Side-chain swaps in a minibinder against ClpS

The target was the ATP-dependent Clp protease adapter protein ClpS from Bacteroidales: MPQYKEQEGTGSKTRVKDEEPDMYDVVMLNDDFTTMDFVVEVLRTVFFHNQPAAERIMLAIHKKGQSVVGTYTLDIAESKQHKAMQMAQAEGFPLRVKVQPHKG

The starting design was a 71-residue minibinder: SMTEEEAERLMDRLLREEERREPERFEDPKFQKALPHFLRVARERARESLDAEVVRRAVDRLFENLLSPKI

The two are predicted to dock like this:
Amino acid sequence: MPQYKEQEGTGSKTRVKDEEPDMYDVVMLNDDFTTMDFVVEVLRTVFFHNQPAAERIMLAIHKKGQSVVGTYTLDIAESKQHKAMQMAQAEGFPLRVKVQPHKG
Amino acid sequence: SMTEEEAERLMDRLLREEERREPERFEDPKFQKALPHFLRVARERARESLDAEVVRRAVDRLFENLLSPKI
Repeated sequence: MPQYKEQEGTGSKTRVKDEEPDMYDVVMLNDDFTTMDFVVEVLRTVFFHNQPAAERIMLAIHKKGQSVVGTYTLDIAESKQHKAMQMAQAEGFPLRVKVQPHKG
Repeated sequence: SMTEEEAERLMDRLLREEERREPERFEDPKFQKALPHFLRVARERARESLDAEVVRRAVDRLFENLLSPKI
């Protein structure tokens, strides 16, 4: 994955790395306690999906067991993961949210 | 404010009142599966603020969560 370019000159090979940042998926998992309405609220307020999109993603989580809810740079993905889990903990929900490398 | 024992007794009373009103709901297997979890949550909230209104709201939230569709 390193996107280095070889640089030819005085006999030294130096690769210039591509400036594109690595991207990360935020994945939300289902469980038997977290409510559907709460998941929609998180998808709207933390991940900024509109209502129809949030409902569609919520149903995907329910039917498939998990779904990607957004793709971001690492810092942003971890910040949103933390916020979502904080909201869940405050309501007493065991919602799990993972951050994993995005695979194009 | 109230003691922890008073908060627990209020919570138990509110639960028994709801069971008398809706007894068939308390026999539902899905309701019974989730009840221990949300009861623990309600008890934690009652202990954080020993206040009758907070206890009543914690019990109201417990029933809202028990009756809502799950992810």

The site on the target combined a loop running from N30 to T35, a second loop from G92 to P94, and the helical residues M36, V39, M58, I61, H62 and Q89 to E91. The binder approached it with helix 3 (K33, A34, H37, F38, V41 and R45), helix 4 (R61 and N65) and a C-terminal tail (S68 to I71).

All structures and binding changes here were computed, not measured. Each trial made one or more swaps in the binder and was compared with the current lead, initially the starting design.

Trial 1 made the swap P69I in the tail and brought a large predicted loss. Proline had rested against target M36, with a hydrogen bond between their backbones. The variant could not be placed reliably on the target. Isoleucine is also hydrophobic but lacks the ring that restricts the backbone, so proline may have been holding the tail in shape.

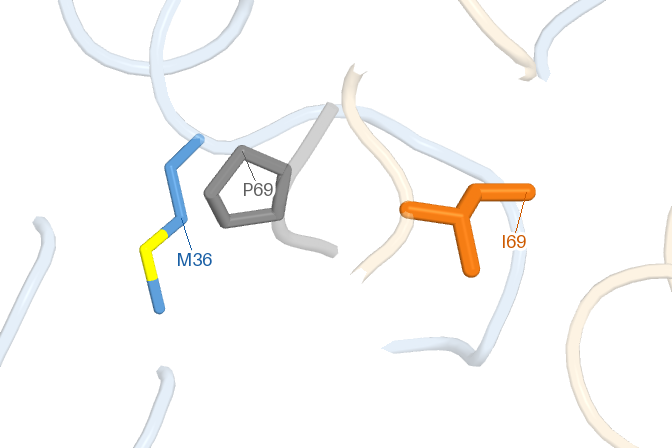
P69I near target M36, overlaid on the earlier pose, with the old side chain gray, the new one orange and target residues blue. In every panel, a dashed line is a polar contact in that particular model; the description keeps to bonds found in a majority of the models.

Trial 2 combined A34L and R45I in helix 3, and the modelled interaction got weaker. Leucine kept alanine's contact with target F33. Arginine had donated hydrogen bonds to the backbone of target A90 and E91, whereas isoleucine, with no side-chain donor, made no lasting contact. Those missing bonds were a plausible cause, though neither swap was tested alone.

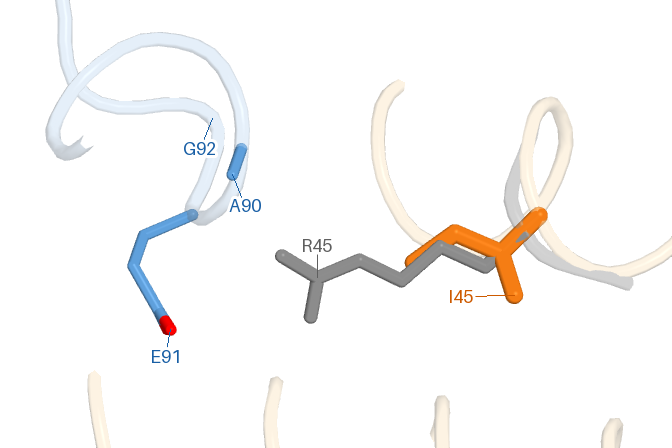
R45I beside target A90, E91 and G92.

In trial 3, F38M and I71N together underperformed badly in silico. Binder F38 had lain against the aromatic rings of target F33 and F93. The terminal I71 had nestled among target N30, D31, T34, V39, M58, I61 and H62, its backbone hydrogen-bonded to T34 and H62. No dependable complex emerged, and either the lost ring or the newly polar end residue could have been responsible.

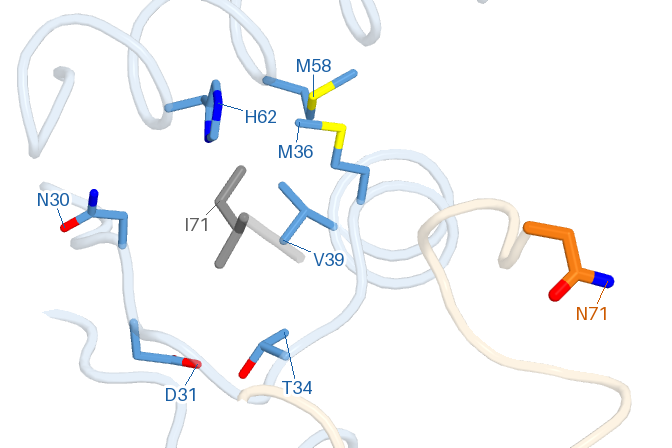
I71N overlaid on the earlier pose, among target N30, D31, T34, M36, V39, M58 and H62.

Trial 4 paired R45Y with K70M, and predicted affinity fell sharply. Binder R45 had bonded to the target backbone, while K70 had stretched along target D32, F33 and T35. The variant's position was too uncertain to read new contacts. Both swaps removed a positive charge near acidic target residues, a possible cost that could not be divided between them.

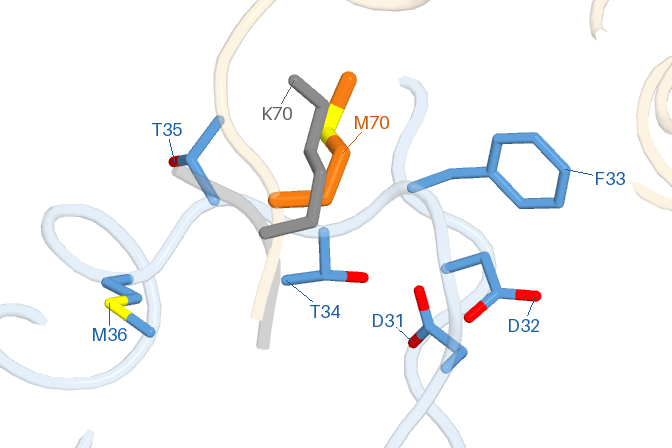
K70M alongside the target stretch from D31 to M36.

Trial 5 changed neighboring tail residues, S68N and P69I, for a large predicted loss. Serine had touched target T35 and proline target M36, but the variant found no convincing placement. P69I had done this much on its own, so the result said little about asparagine.

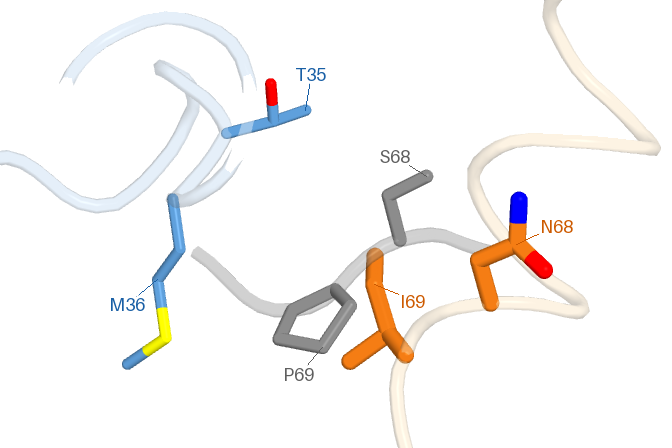
S68N and P69I overlaid on the earlier pose, near target T35 and M36.

With N65S in helix 4, trial 6 underperformed in silico. Asparagine had leaned on target F93, while the shorter serine only grazed F93 and T35. The position seemed to need enough side chain to reach the target's ring.

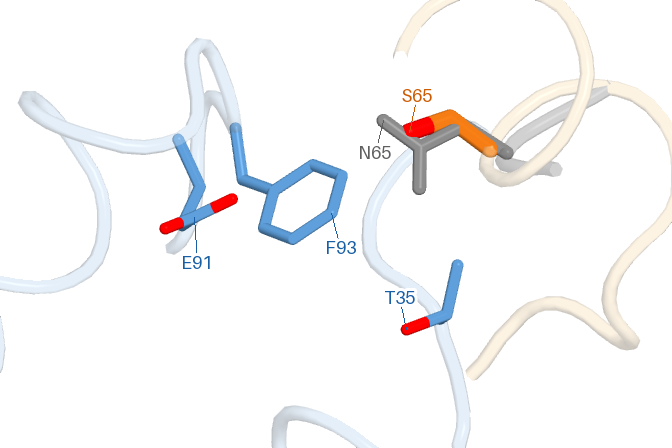
N65S facing target T35, E91 and F93.

Trial 7 tried I71V, and predicted affinity stayed about level. Valine lost the contact with target D31 but kept the rest, including the backbone hydrogen bonds to T34 and H62, and the backbone of binder K70 gained a bond to H62. The pocket apparently accepted a slightly smaller branched hydrophobic residue. With no clear gain, isoleucine stayed.

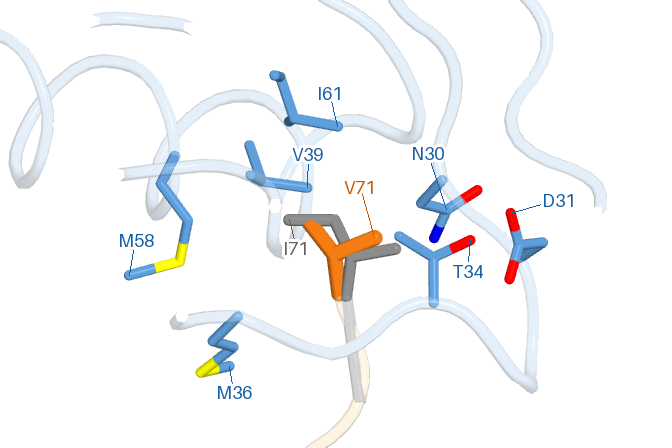
I71V surrounded by target N30, D31, T34, M36, V39, M58 and I61.

Trial 8 tested S68N alone, and the modelled interaction weakened. Asparagine touched target T35 just as serine had, so the contacts did not explain the difference.

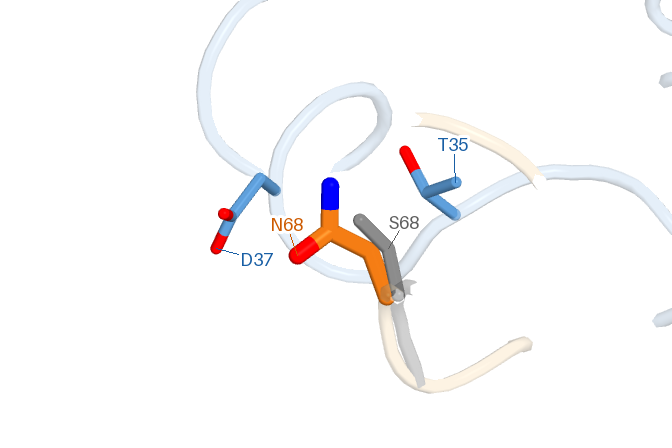
S68N near target T35 and D37.

Trial 9 introduced H37Y in helix 3 and outperformed the current lead in silico. Like histidine, tyrosine lay against target F33 and P94 and hydrogen-bonded to the backbone of G92. Since the partners were unchanged, the explanation could only be inferred: a larger aromatic ring may have covered this nonpolar patch better while still offering a donor. The H37Y design became the current lead.

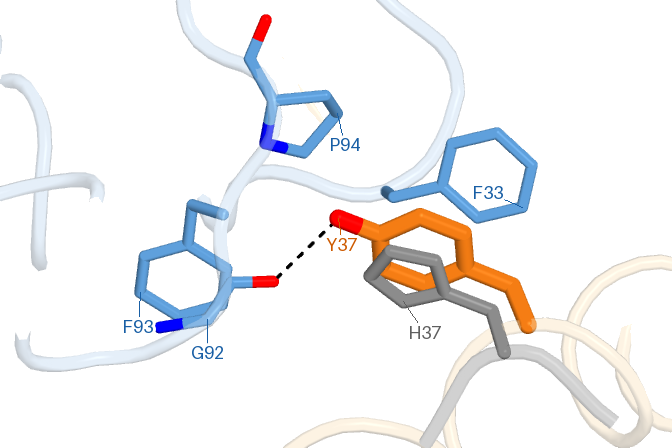
H37Y with target F33, G92, F93 and P94.

In trial 10, E4R and N65R produced a large predicted loss. Position 4, in helix 1, stayed clear of the target with either residue. R65 kept the contact with target F93 and added both a salt bridge to E91 and a hydrogen bond to its backbone. These apparently favorable contacts did not account for the result, and neither swap could be singled out. New bonds in a model need not mean a better design.

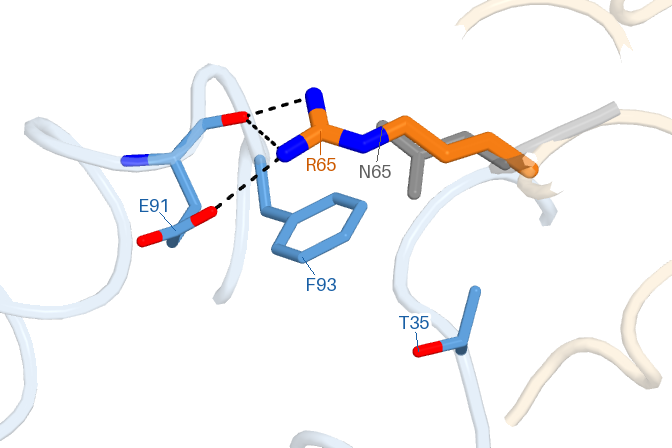
N65R facing target T35, E91 and F93.

Trial 11 joined A42G in helix 3 with L62Q in helix 4, and predicted affinity rose. Neither original residue had kept up contact with the target. Glycine did not either, and glutamine only brushed target E91. Elsewhere, binder K33 gained contact with target F33 and N65 with T35, while A34 drew away from F33 and V41 from G92. This suggested that the helices had settled a little differently, though neither swap could take the credit alone. The current lead now carried H37Y, A42G and L62Q.

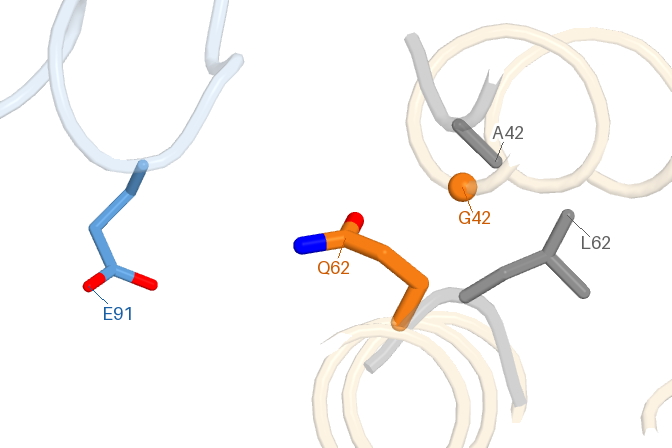
L62Q and A42G, shown with target E91.

Trial 12 made Y37E and N65S, and the modelled interaction became much weaker. Tyrosine had covered target F33, G92 and P94, and asparagine had touched T35 and F93. The variant had no trustworthy bound arrangement. N65S had already been costly in the starting design, and glutamate probably added to the cost, since it has no ring and normally cannot donate a hydrogen bond to the G92 backbone.

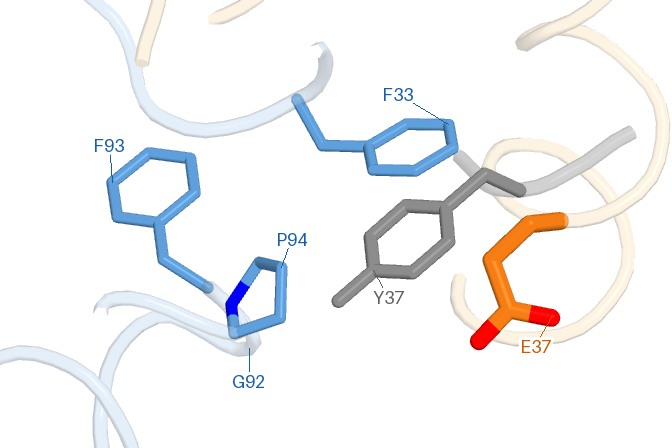
Y37E overlaid on the earlier pose, with target F33, G92, F93 and P94.

Trial 13, with Y37F and K70E, fell far short of the current lead in silico. The binder could not be positioned with confidence. Phenylalanine lacked the hydroxyl needed for tyrosine's bond to target G92, and glutamate put a negative charge where lysine had lain beside target D32. Either change could have hurt.

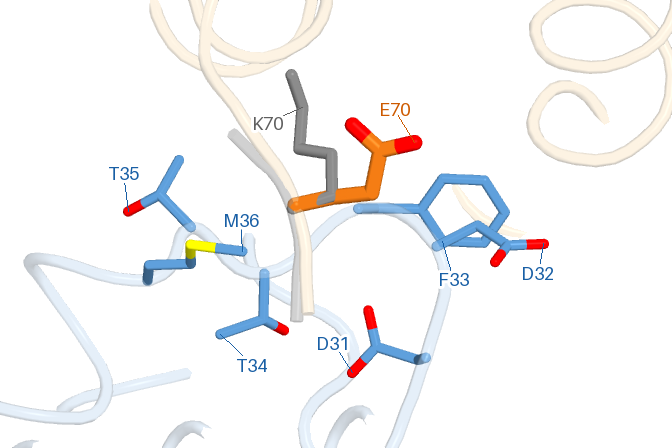
K70E alongside the target stretch from D31 to M36.

Trial 14 made I71N by itself, and predicted affinity dropped steeply. Isoleucine had filled the pocket lined by target V39, M58 and I61, and with asparagine no reliable complex formed in the model. Given that valine had been tolerated, the likely problem was burying a polar amide among nonpolar side chains. This swap could also have been enough to explain trial 3, leaving the effect of F38M unknown.

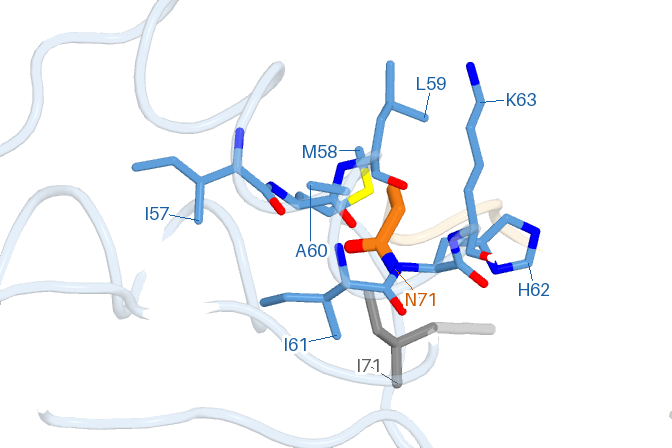
I71N overlaid on the earlier pose, with target residues I57 to K63.

Trial 15 combined R45I and N65D, for a large predicted loss. In the current lead, binder R45 bonded to the backbone of target A90, and N65 touched T35 and F93. The variant's placement was unresolved. Losing a donor and putting aspartate near target E91 were both plausible liabilities, but their shares could not be separated.

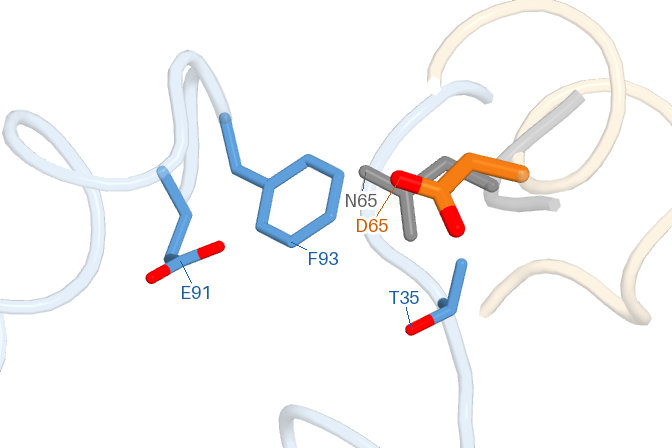
N65D facing target T35, E91 and F93.

Trial 16 tried N65F, which left the modelled interaction essentially unchanged. Phenylalanine kept the contacts with target T35 and F93 and also reached E91. Together with the serine result, this suggested that reach mattered more than the amide itself, while extra bulk bought nothing. The current lead kept N65.

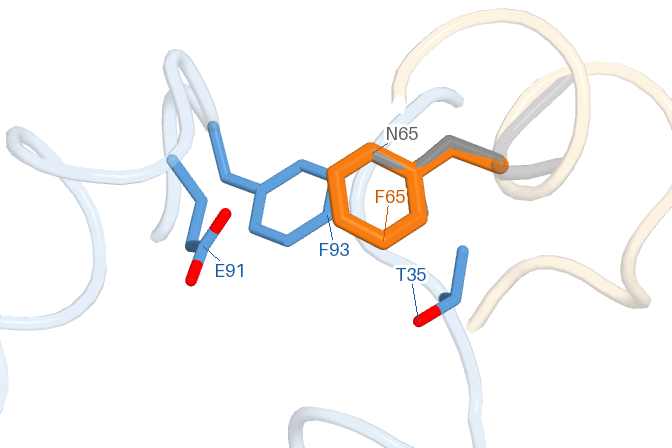
N65F facing target T35, E91 and F93.

In trial 17, A34E and P69Y underperformed by a wide margin in silico. Alanine had only skimmed target F33, whereas proline had both touched and hydrogen-bonded to M36. No credible bound structure resulted. This fitted the idea that the tail needed proline's rigidity, although glutamate near the target's acidic loop might also have contributed.

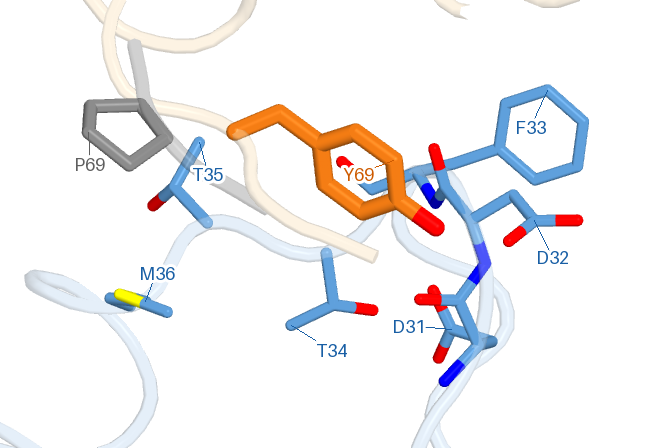
P69Y overlaid on the earlier pose, along the target stretch from D31 to M36.

Trial 18 made K33I and R45L in helix 3, and predicted affinity fell a long way. Binder K33 had formed a salt bridge with target D32 and touched F33, while R45 had bonded to the A90 backbone. The model could not settle on a placement for the variant. Neither hydrocarbon replacement could supply those polar interactions, which may explain the combined result.

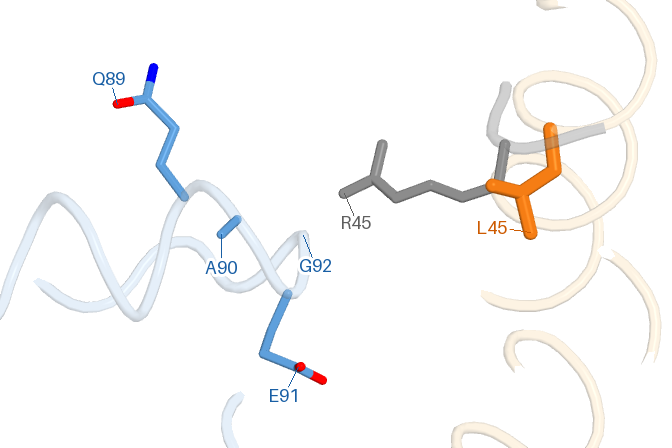
R45L overlaid on the earlier pose, beside target Q89, A90, E91 and G92.

Trial 19 tested K33Y, and the modelled interaction got much weaker. Tyrosine still lay against target D32 and F33, but the salt bridge was gone, and binder F38 lost its contact with target F93. Covering the same surface apparently could not replace lysine's positive charge.

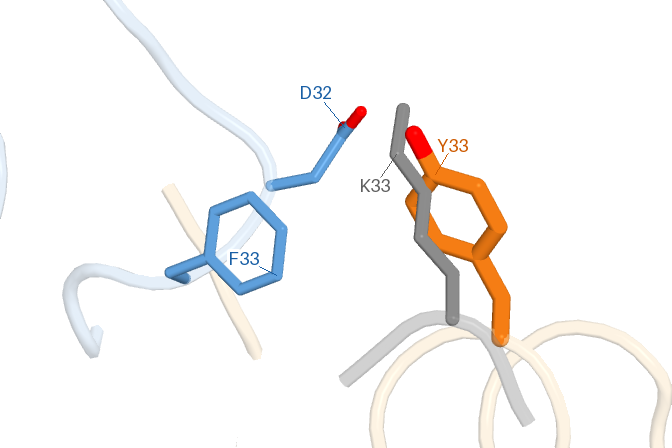
K33Y beside target D32 and F33.

The best design overall was the one from trial 11, carrying H37Y, A42G and L62Q. It far outperformed the starting design in silico, and its interface was predicted with confidence.

Its sequence was: SMTEEEAERLMDRLLREEERREPERFEDPKFQKALPYFLRVGRERARESLDAEVVRRAVDRQFENLLSPKI

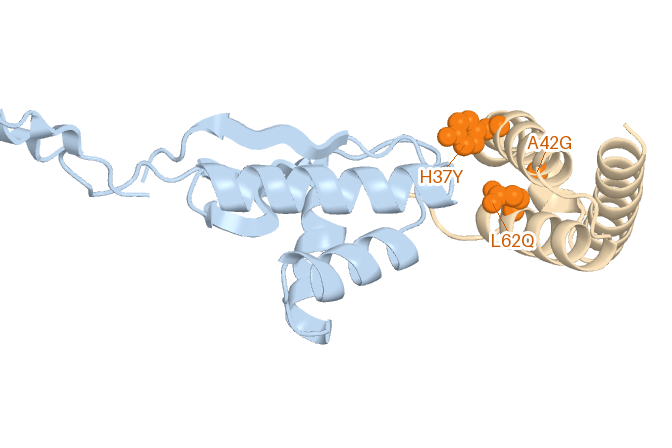
The whole final complex, with the target pale blue, the binder pale orange and side chains that differ from the start as orange spheres.

For this target, the predictions favored a tail ending in a branched hydrophobic residue, isoleucine or valine at binder position 71, seated among target V39, M58 and I61 with backbone bonds to T34 and H62. They favored keeping P69 against target M36 and the small S68 against T35. In helix 3 they favored lysine at 33 to pair with target D32, and tyrosine at 37, offering a ring to F33 and P94 and a donor to G92. At 65, asparagine or phenylalanine served to reach target F93. G42 and Q62 were favored as a pair, despite making little direct contact.

The evidence was less direct for binder F38 against target F33 and F93, R45 at the A90 backbone and K70 along the D32 loop, which were only changed in combination, always with a predicted loss. The salt bridge from binder R61 to target E91 was never tested. The changes the predictions argued against most clearly were a polar residue in the terminal pocket, replacement of the tail's proline, loss of the positive charge facing D32, and shortening the side chain that reached F93.